Client: This site mixes aromatic and aliphatic side chains with glutamines and charges, mostly on helices. How does a binder cover the greasy parts without stranding the polar ones? The target is a Nif11 domain-containing protein from Desulfovibrionaceae: MSIDDALAYMKRMREDPAFRTQVQALHDGDDQDAAWAFVKEQGYEFNFSEFLQAQQEDMESLTLATPQ

My starting nanobody, numbered sequentially, is: QVQLVESGGGVVQPGRSLRLSCAASGSDFIINVMGWYRQAPGKQRELVASIIVAFGSTNYADSVKGRFTISRDNSKNTMYLQMNSLKPEDTAVYYCYASASSSGELGWLLPEDYWGQGTQVTVSS

Predicted starting complex, target first:
Amino acid sequence: MSIDDALAYMKRMREDPAFRTQVQALHDGDDQDAAWAFVKEQGYEFNFSEFLQAQQEDMESLTLATPQ
Amino acid sequence: QVQLVESGGGVVQPGRSLRLSCAASGSDFIINVMGWYRQAPGKQRELVASIIVAFGSTNYADSVKGRFTISRDNSKNTMYLQMNSLKPEDTAVYYCYASASSSGELGWLLPEDYWGQGTQVTVSS
């Protein structure tokens, strides 16, 4: 649906460990689409191209990450 | 897991050029985006250049536009930063960054951040 939704998803994944854990668990399960369905149910709609563009934009926020 | 190894840093005079390399290695990964950051003493780390691997789309900090070029050799999982017309203000530790995920279907929803060890670039007369 939008790059903004992809950015919101990335922010949630960073700031909400329970959300990240649930997405990971669904991805690791038997149903390959479960994680994606859950992400859409949470209100985040985007495609692969929008996700990649959002990732490039999100790099601006990585100024405080400590290498190593 | 992905490992990033930088090379190509050094000490050069103003106006000269350097080319940084960042080699990515590991198993079962797809790199989504890559880029270079730099951090000068006493300053916050800043994004210098980025590339979307699948599209080849690049972005640059205003301070380096026209002087630096990011590129990638897809066959080698290696990213480069060509730095021309170097200035003393470019002095910093340069870090390679990649966002990568597993190669499985829909793995891209769960990318992880990877950082290199850093390589020092010093521009001094």

Consultant: Every structure and binding effect here, however plausible, is computed rather than measured. Each change is to the nanobody, and the best design so far is the reference.

Client: Assess whether L106R damages binding. This CDR3 leucine rests on target W36.

Consultant: It doesn't; predicted binding is stable. Arginine keeps W36 and forms a salt bridge with target D33, perhaps too exposed to pay. Leucine stays.

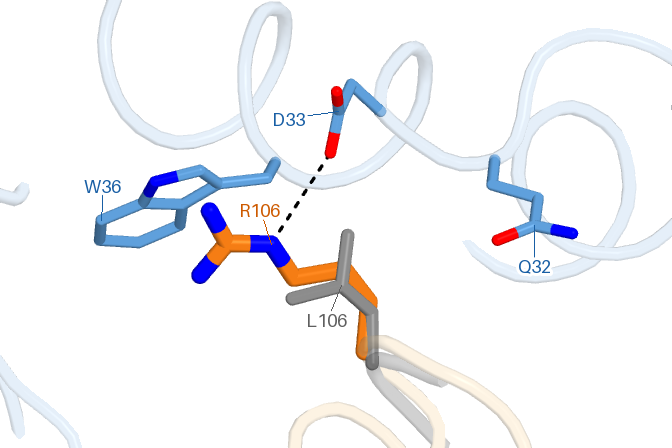
L106R beside target Q32, D33 and W36, with the old side chain gray, the new orange and target residues blue. Each close-up shows one of several predicted models, with close polar atoms joined by dashes; a bond that most other predictions lack is treated as absent in the text.

Client: CDR2's I52 touches target L52, Q53 and Q56. Does I52V lose or gain affinity?

Consultant: Neither, as modelled. The shorter valine gives up only Q53, apparently a dispensable contact. Isoleucine stays.

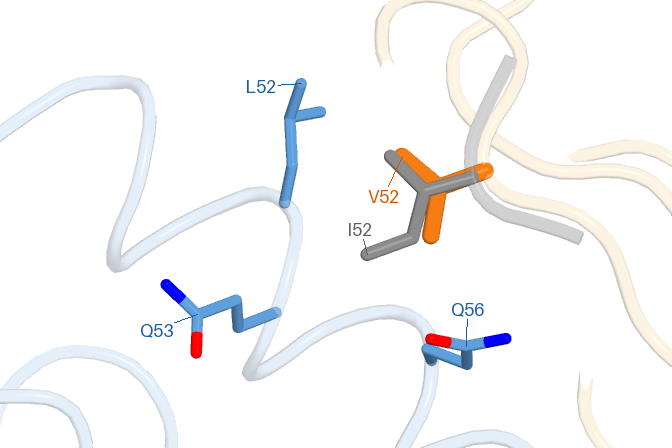
I52V with target L52, Q53 and Q56.

Client: If I introduce S50I, A54K, T58S and P111V, does binding go down? In CDR2, S50 hydrogen-bonds to target Q56 and meets M59, while A54 and T58 graze target L52 and Q56, respectively. CDR3's P111 contacts target F51.

Consultant: Yes, predicted binding drops sharply, with no reliable placement. Isoleucine cannot make serine's hydrogen bond, but any of these changes could contribute. None is kept.

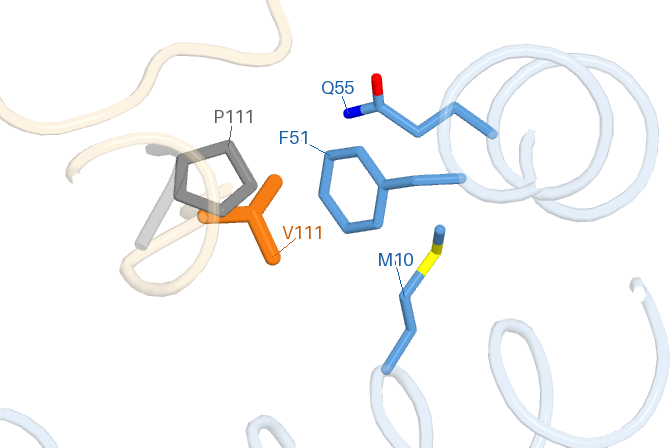
P111V with target M10, F51 and Q55.

Client: Assess whether F55L with L109Y damages binding. F55 covers target S49 and L52; L109 meets target W36 and F46, its backbone bonding to Y9.

Consultant: It doesn't; computed binding is stable. Tyrosine keeps the bond and lies against target Y9, A35 and W36, while L55 only brushes the target. Gains and losses may cancel, and the reference stands.

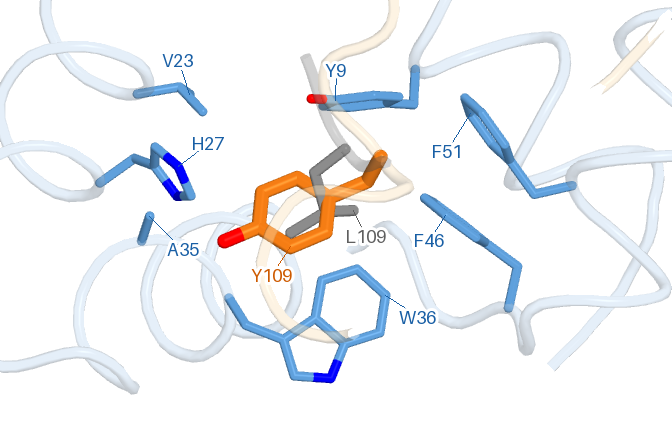
L109Y with target Y9, A35, W36 and F46.

Client: CDR2's S57 bonds through its backbone to target Q56. Does S57A lose or gain affinity?

Consultant: Neither, by prediction. Alanine makes the same backbone bond, so the hydroxyl seems unnecessary. Serine stays for now.

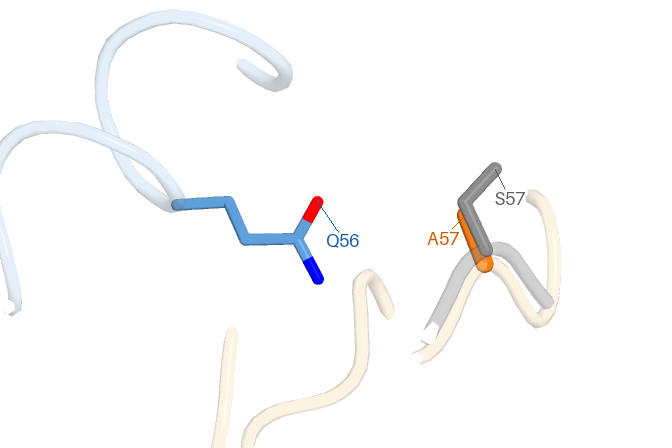
S57A with target Q56.

Client: CDR1's V33 sits against target Q55 and M59. With V33A, does binding go down?

Consultant: No, predicted binding goes up, making this the reference. Alanine keeps only Q55, but binder R45 gains a backbone bond to target T63 and binder I52 reaches Q55. Other contacts lapse, so a resettling of the interface may be responsible.

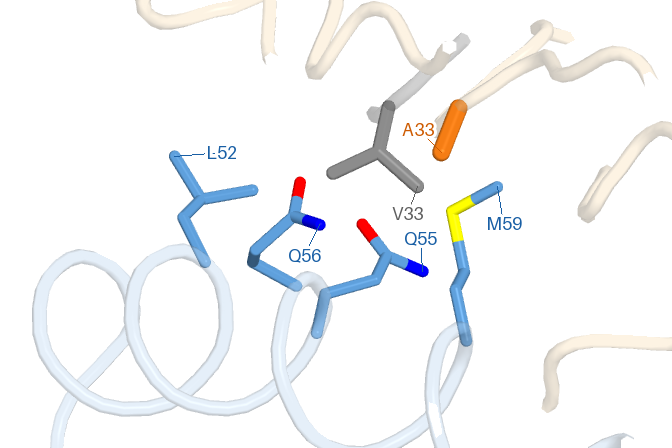
V33A with target L52, Q55, Q56 and M59.

Client: Assess whether N32Y with S57T damages binding. CDR1's N32 now just grazes target Q55, and S57 has no lasting contact.

Consultant: It doesn't; modelled binding improves, and both carry forward. Y32 meets target F48, F51 and L52, while T57 stays unengaged. An aromatic ring on that greasy patch is the likely reason, though neither change appears alone.

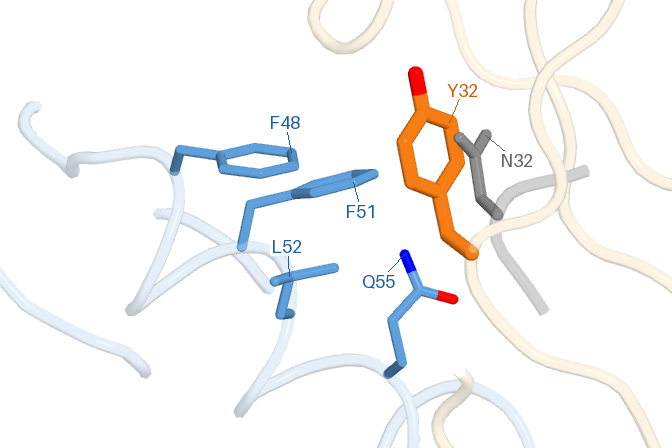
N32Y with target F48, F51, L52 and Q55.

Client: A54 only skims target L52. Does A54E lose or gain affinity?

Consultant: Neither is predicted. Glutamate leans on L52, but its charge finds no partner, which may offset the added contact. Alanine stays.

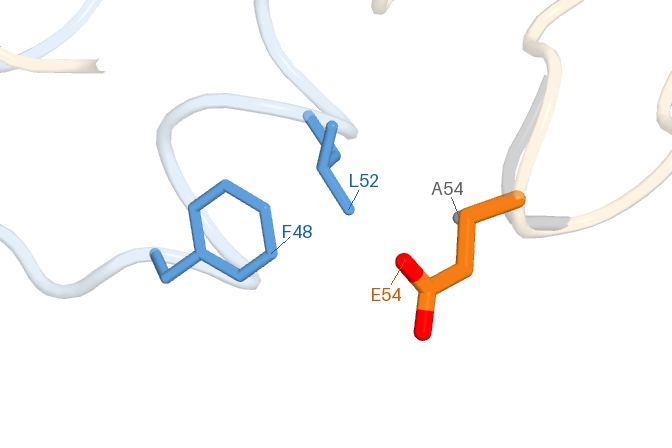
A54E with target F48 and L52.

Client: If I introduce N59Y, Y97G, L109G and D113V, does binding go down? N59 touches target Q56, and Y97 covers target M59 and L62. L109 holds target Y9, W36 and F46. D113 pairs with target R14 but lies near D58.

Consultant: Yes, predicted binding falls steeply, leaving no dependable pose. The glycines strip hydrophobic bulk and valine cannot form the salt bridge, though the blame can't be apportioned. The reference stands.

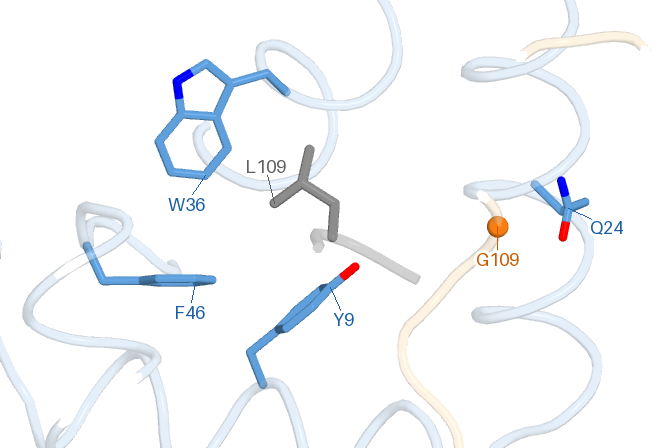
L109G laid onto the earlier design's pose, with target Y9, Q24, W36 and F46.

Client: Assess whether A33V with W108F damages binding. A33 touches target Q55; CDR3's W108 lies against target F46, N47, F48 and F51.

Consultant: It does; computed binding suffers badly, so neither is kept. Valine adds target Q56 and M59, phenylalanine trades F46 and N47 for W36, and binder Y32 loses F51. Aromatic packing may be disturbed in this setting.

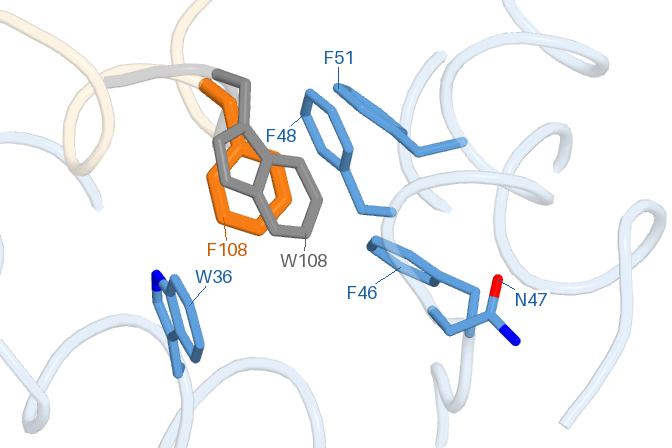
W108F with target W36, F46, N47, F48 and F51.

Client: Does W108V with P111E lose or gain affinity? W108 occupies that aromatic cluster, and P111 touches target F51, its backbone bonding to R20.

Consultant: It loses heavily in the prediction, with no trustworthy pose, and is dropped. Valine probably underfills the cluster, while glutamate brings charge to a greasy surface; either could matter.

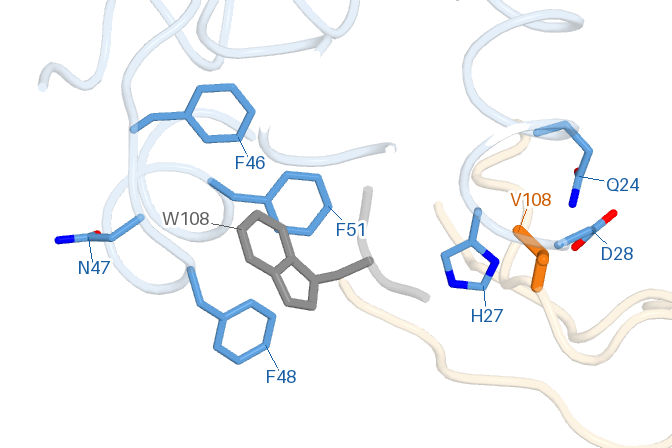
W108V laid onto the earlier design's pose, with target F46, N47, F48 and F51.

Client: If I introduce A33V alone, at that contact with target Q55, does binding go down?

Consultant: Yes, predicted binding drops, so alanine stays. Valine regains target M59, but binder Y32 loses F51 and binder I52 loses Q55. Here the extra bulk seems to shift its neighbours. The milder drop suggests W108F adds a cost of its own in the earlier pair.

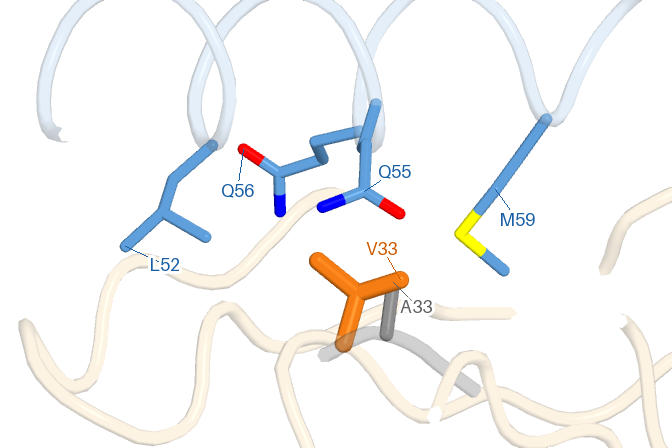
A33V with target L52, Q55, Q56 and M59.

Client: Assess whether S50T, F55I, L110D and D113P damage binding. S50 holds target Q56 and M59, and F55 meets target L52 and Q53. L110 covers target V23, Q24 and H27, its backbone bonding to R20. D113 pairs with target R14.

Consultant: They do; modelled binding suffers greatly, and the reference stands. T50 keeps its bond, and D110 gains a salt bridge to R20 and a hydrogen bond to Q24. But D110 abandons V23 and H27, I55 scarcely reaches L52, and P113 loses R14. The new polar contacts apparently cannot repay the combined losses.

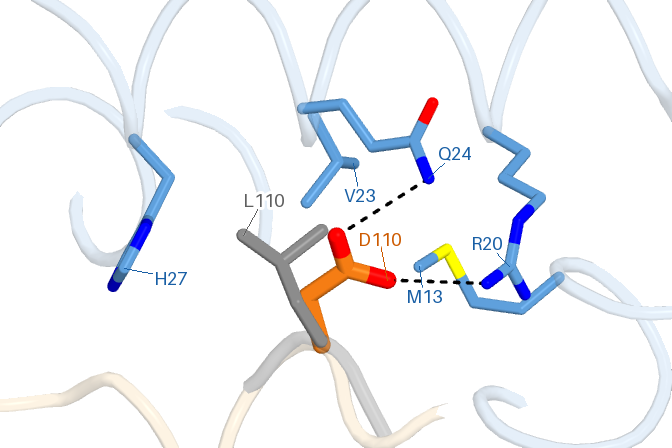
L110D with target M13, R20, V23, Q24 and H27.

Client: Does the mutant with A33V, A54E, F55Y and W108F lose or gain affinity? A33 touches target Q55, A54 skims target L52, F55 meets L52 and Q53, and W108 sits in the aromatic cluster.

Consultant: It gains predicted affinity and becomes the reference. V33 spans target Q55, Q56 and M59, E54 and Y55 lie on L52, and F108 retains F46, F48 and F51. Binder T57 gains a backbone bond to Q56. A33V with W108F fares badly without the other changes, and A54E alone is neutral, so the combination seems to matter. The contacts don't fully explain why.

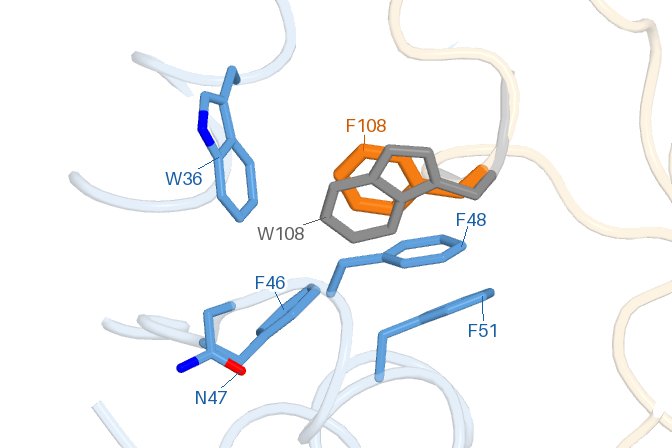
W108F with target W36, F46, N47, F48 and F51.

Client: If I introduce T58A, N59H, F108E and L110E, does binding go down? T58 and N59 graze target Q56, with N59 also near E60. F108 meets the target's phenylalanines, and L110 covers target V23, Q24 and H27.

Consultant: Yes, predicted binding plunges and no convincing pose emerges. Burying carboxylates where hydrophobic side chains sit is the likeliest cause, though it isn't isolated. None carries forward.

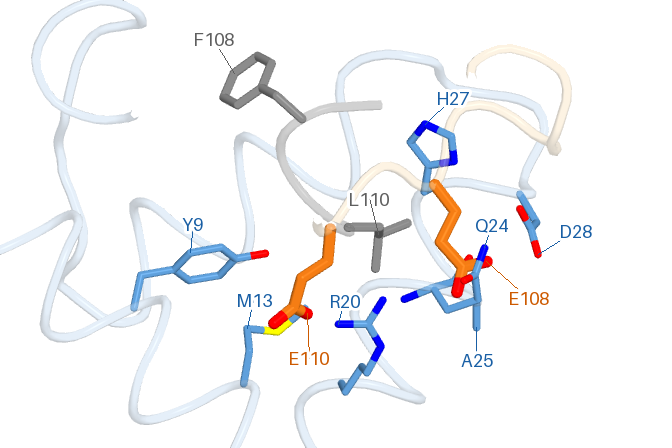
L110E and F108E laid onto the earlier design's pose, with target Y9, M13, R20, Q24 and H27.

Client: Assess whether S101G, S102G, E105P and P111W, all in CDR3, damage binding. Neither serine holds the target, E105's backbone bonds to target H27, and P111 touches target F51 and bonds to R20.

Consultant: They don't; computed binding improves, and all are kept. W111 retains proline's contacts and spreads across target Y9, M10, M13, R14 and Q55, although binder F108 loses F46. P105 keeps the H27 bond and the glycines stay unengaged. Tryptophan filling spare room is plausible, but altered loop shape could contribute.

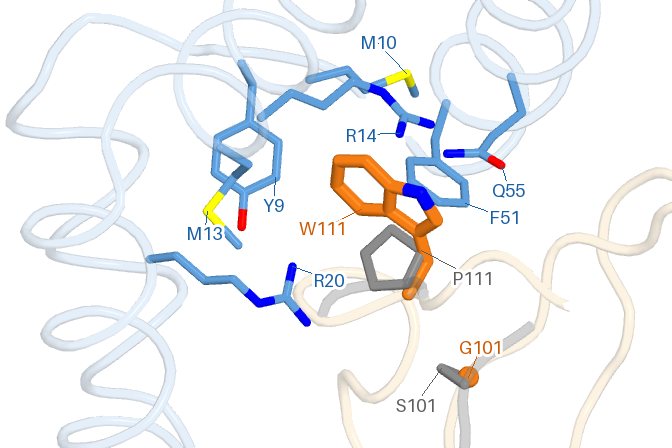
P111W and S101G, with target Y9, M10, M13, R14, F51 and Q55.

Client: Which design is best overall, and what does this target want?

Consultant: That last mutant, predicted to bind far better than the start: QVQLVESGGGVVQPGRSLRLSCAASGSDFIIYVMGWYRQAPGKQRELVASIIVEYGTTNYADSVKGRFTISRDNSKNTMYLQMNSLKPEDTAVYYCYASAGGSGPLGFLLWEDYWGQGTQVTVSS

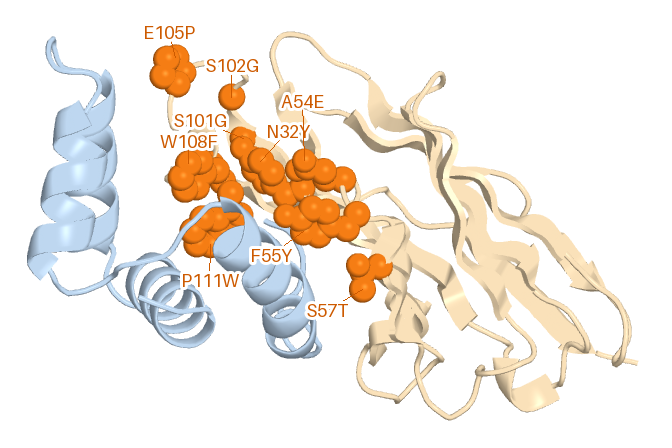
The final complex, target pale blue and binder pale orange, with side chains that differ from the start as orange spheres.

Consultant: The predictions favor aromatics at binder positions 32, 108 and 111, around target F48 and F51, and hydrophobic bulk at 109 and 110, against target W36 and V23. Binder Y37, L47, Y97 and W115 cover target M59 and L62 in the final model, though no mutant isolates their value. Its polar anchors include binder S50 to target Q56, and binder E112 and D113 to target R20 and R14.

Position 33 prefers alanine alongside F55 and W108, yet accepts valine alongside E54, Y55 and F108, so judge those positions together. Binder 52, 57 and 106 tolerate the single changes tried. Avoid combinations that put acids at 108, 110 or 111, or strip the side chains from 97 and 109, and don't assume that a new salt bridge improves predicted binding.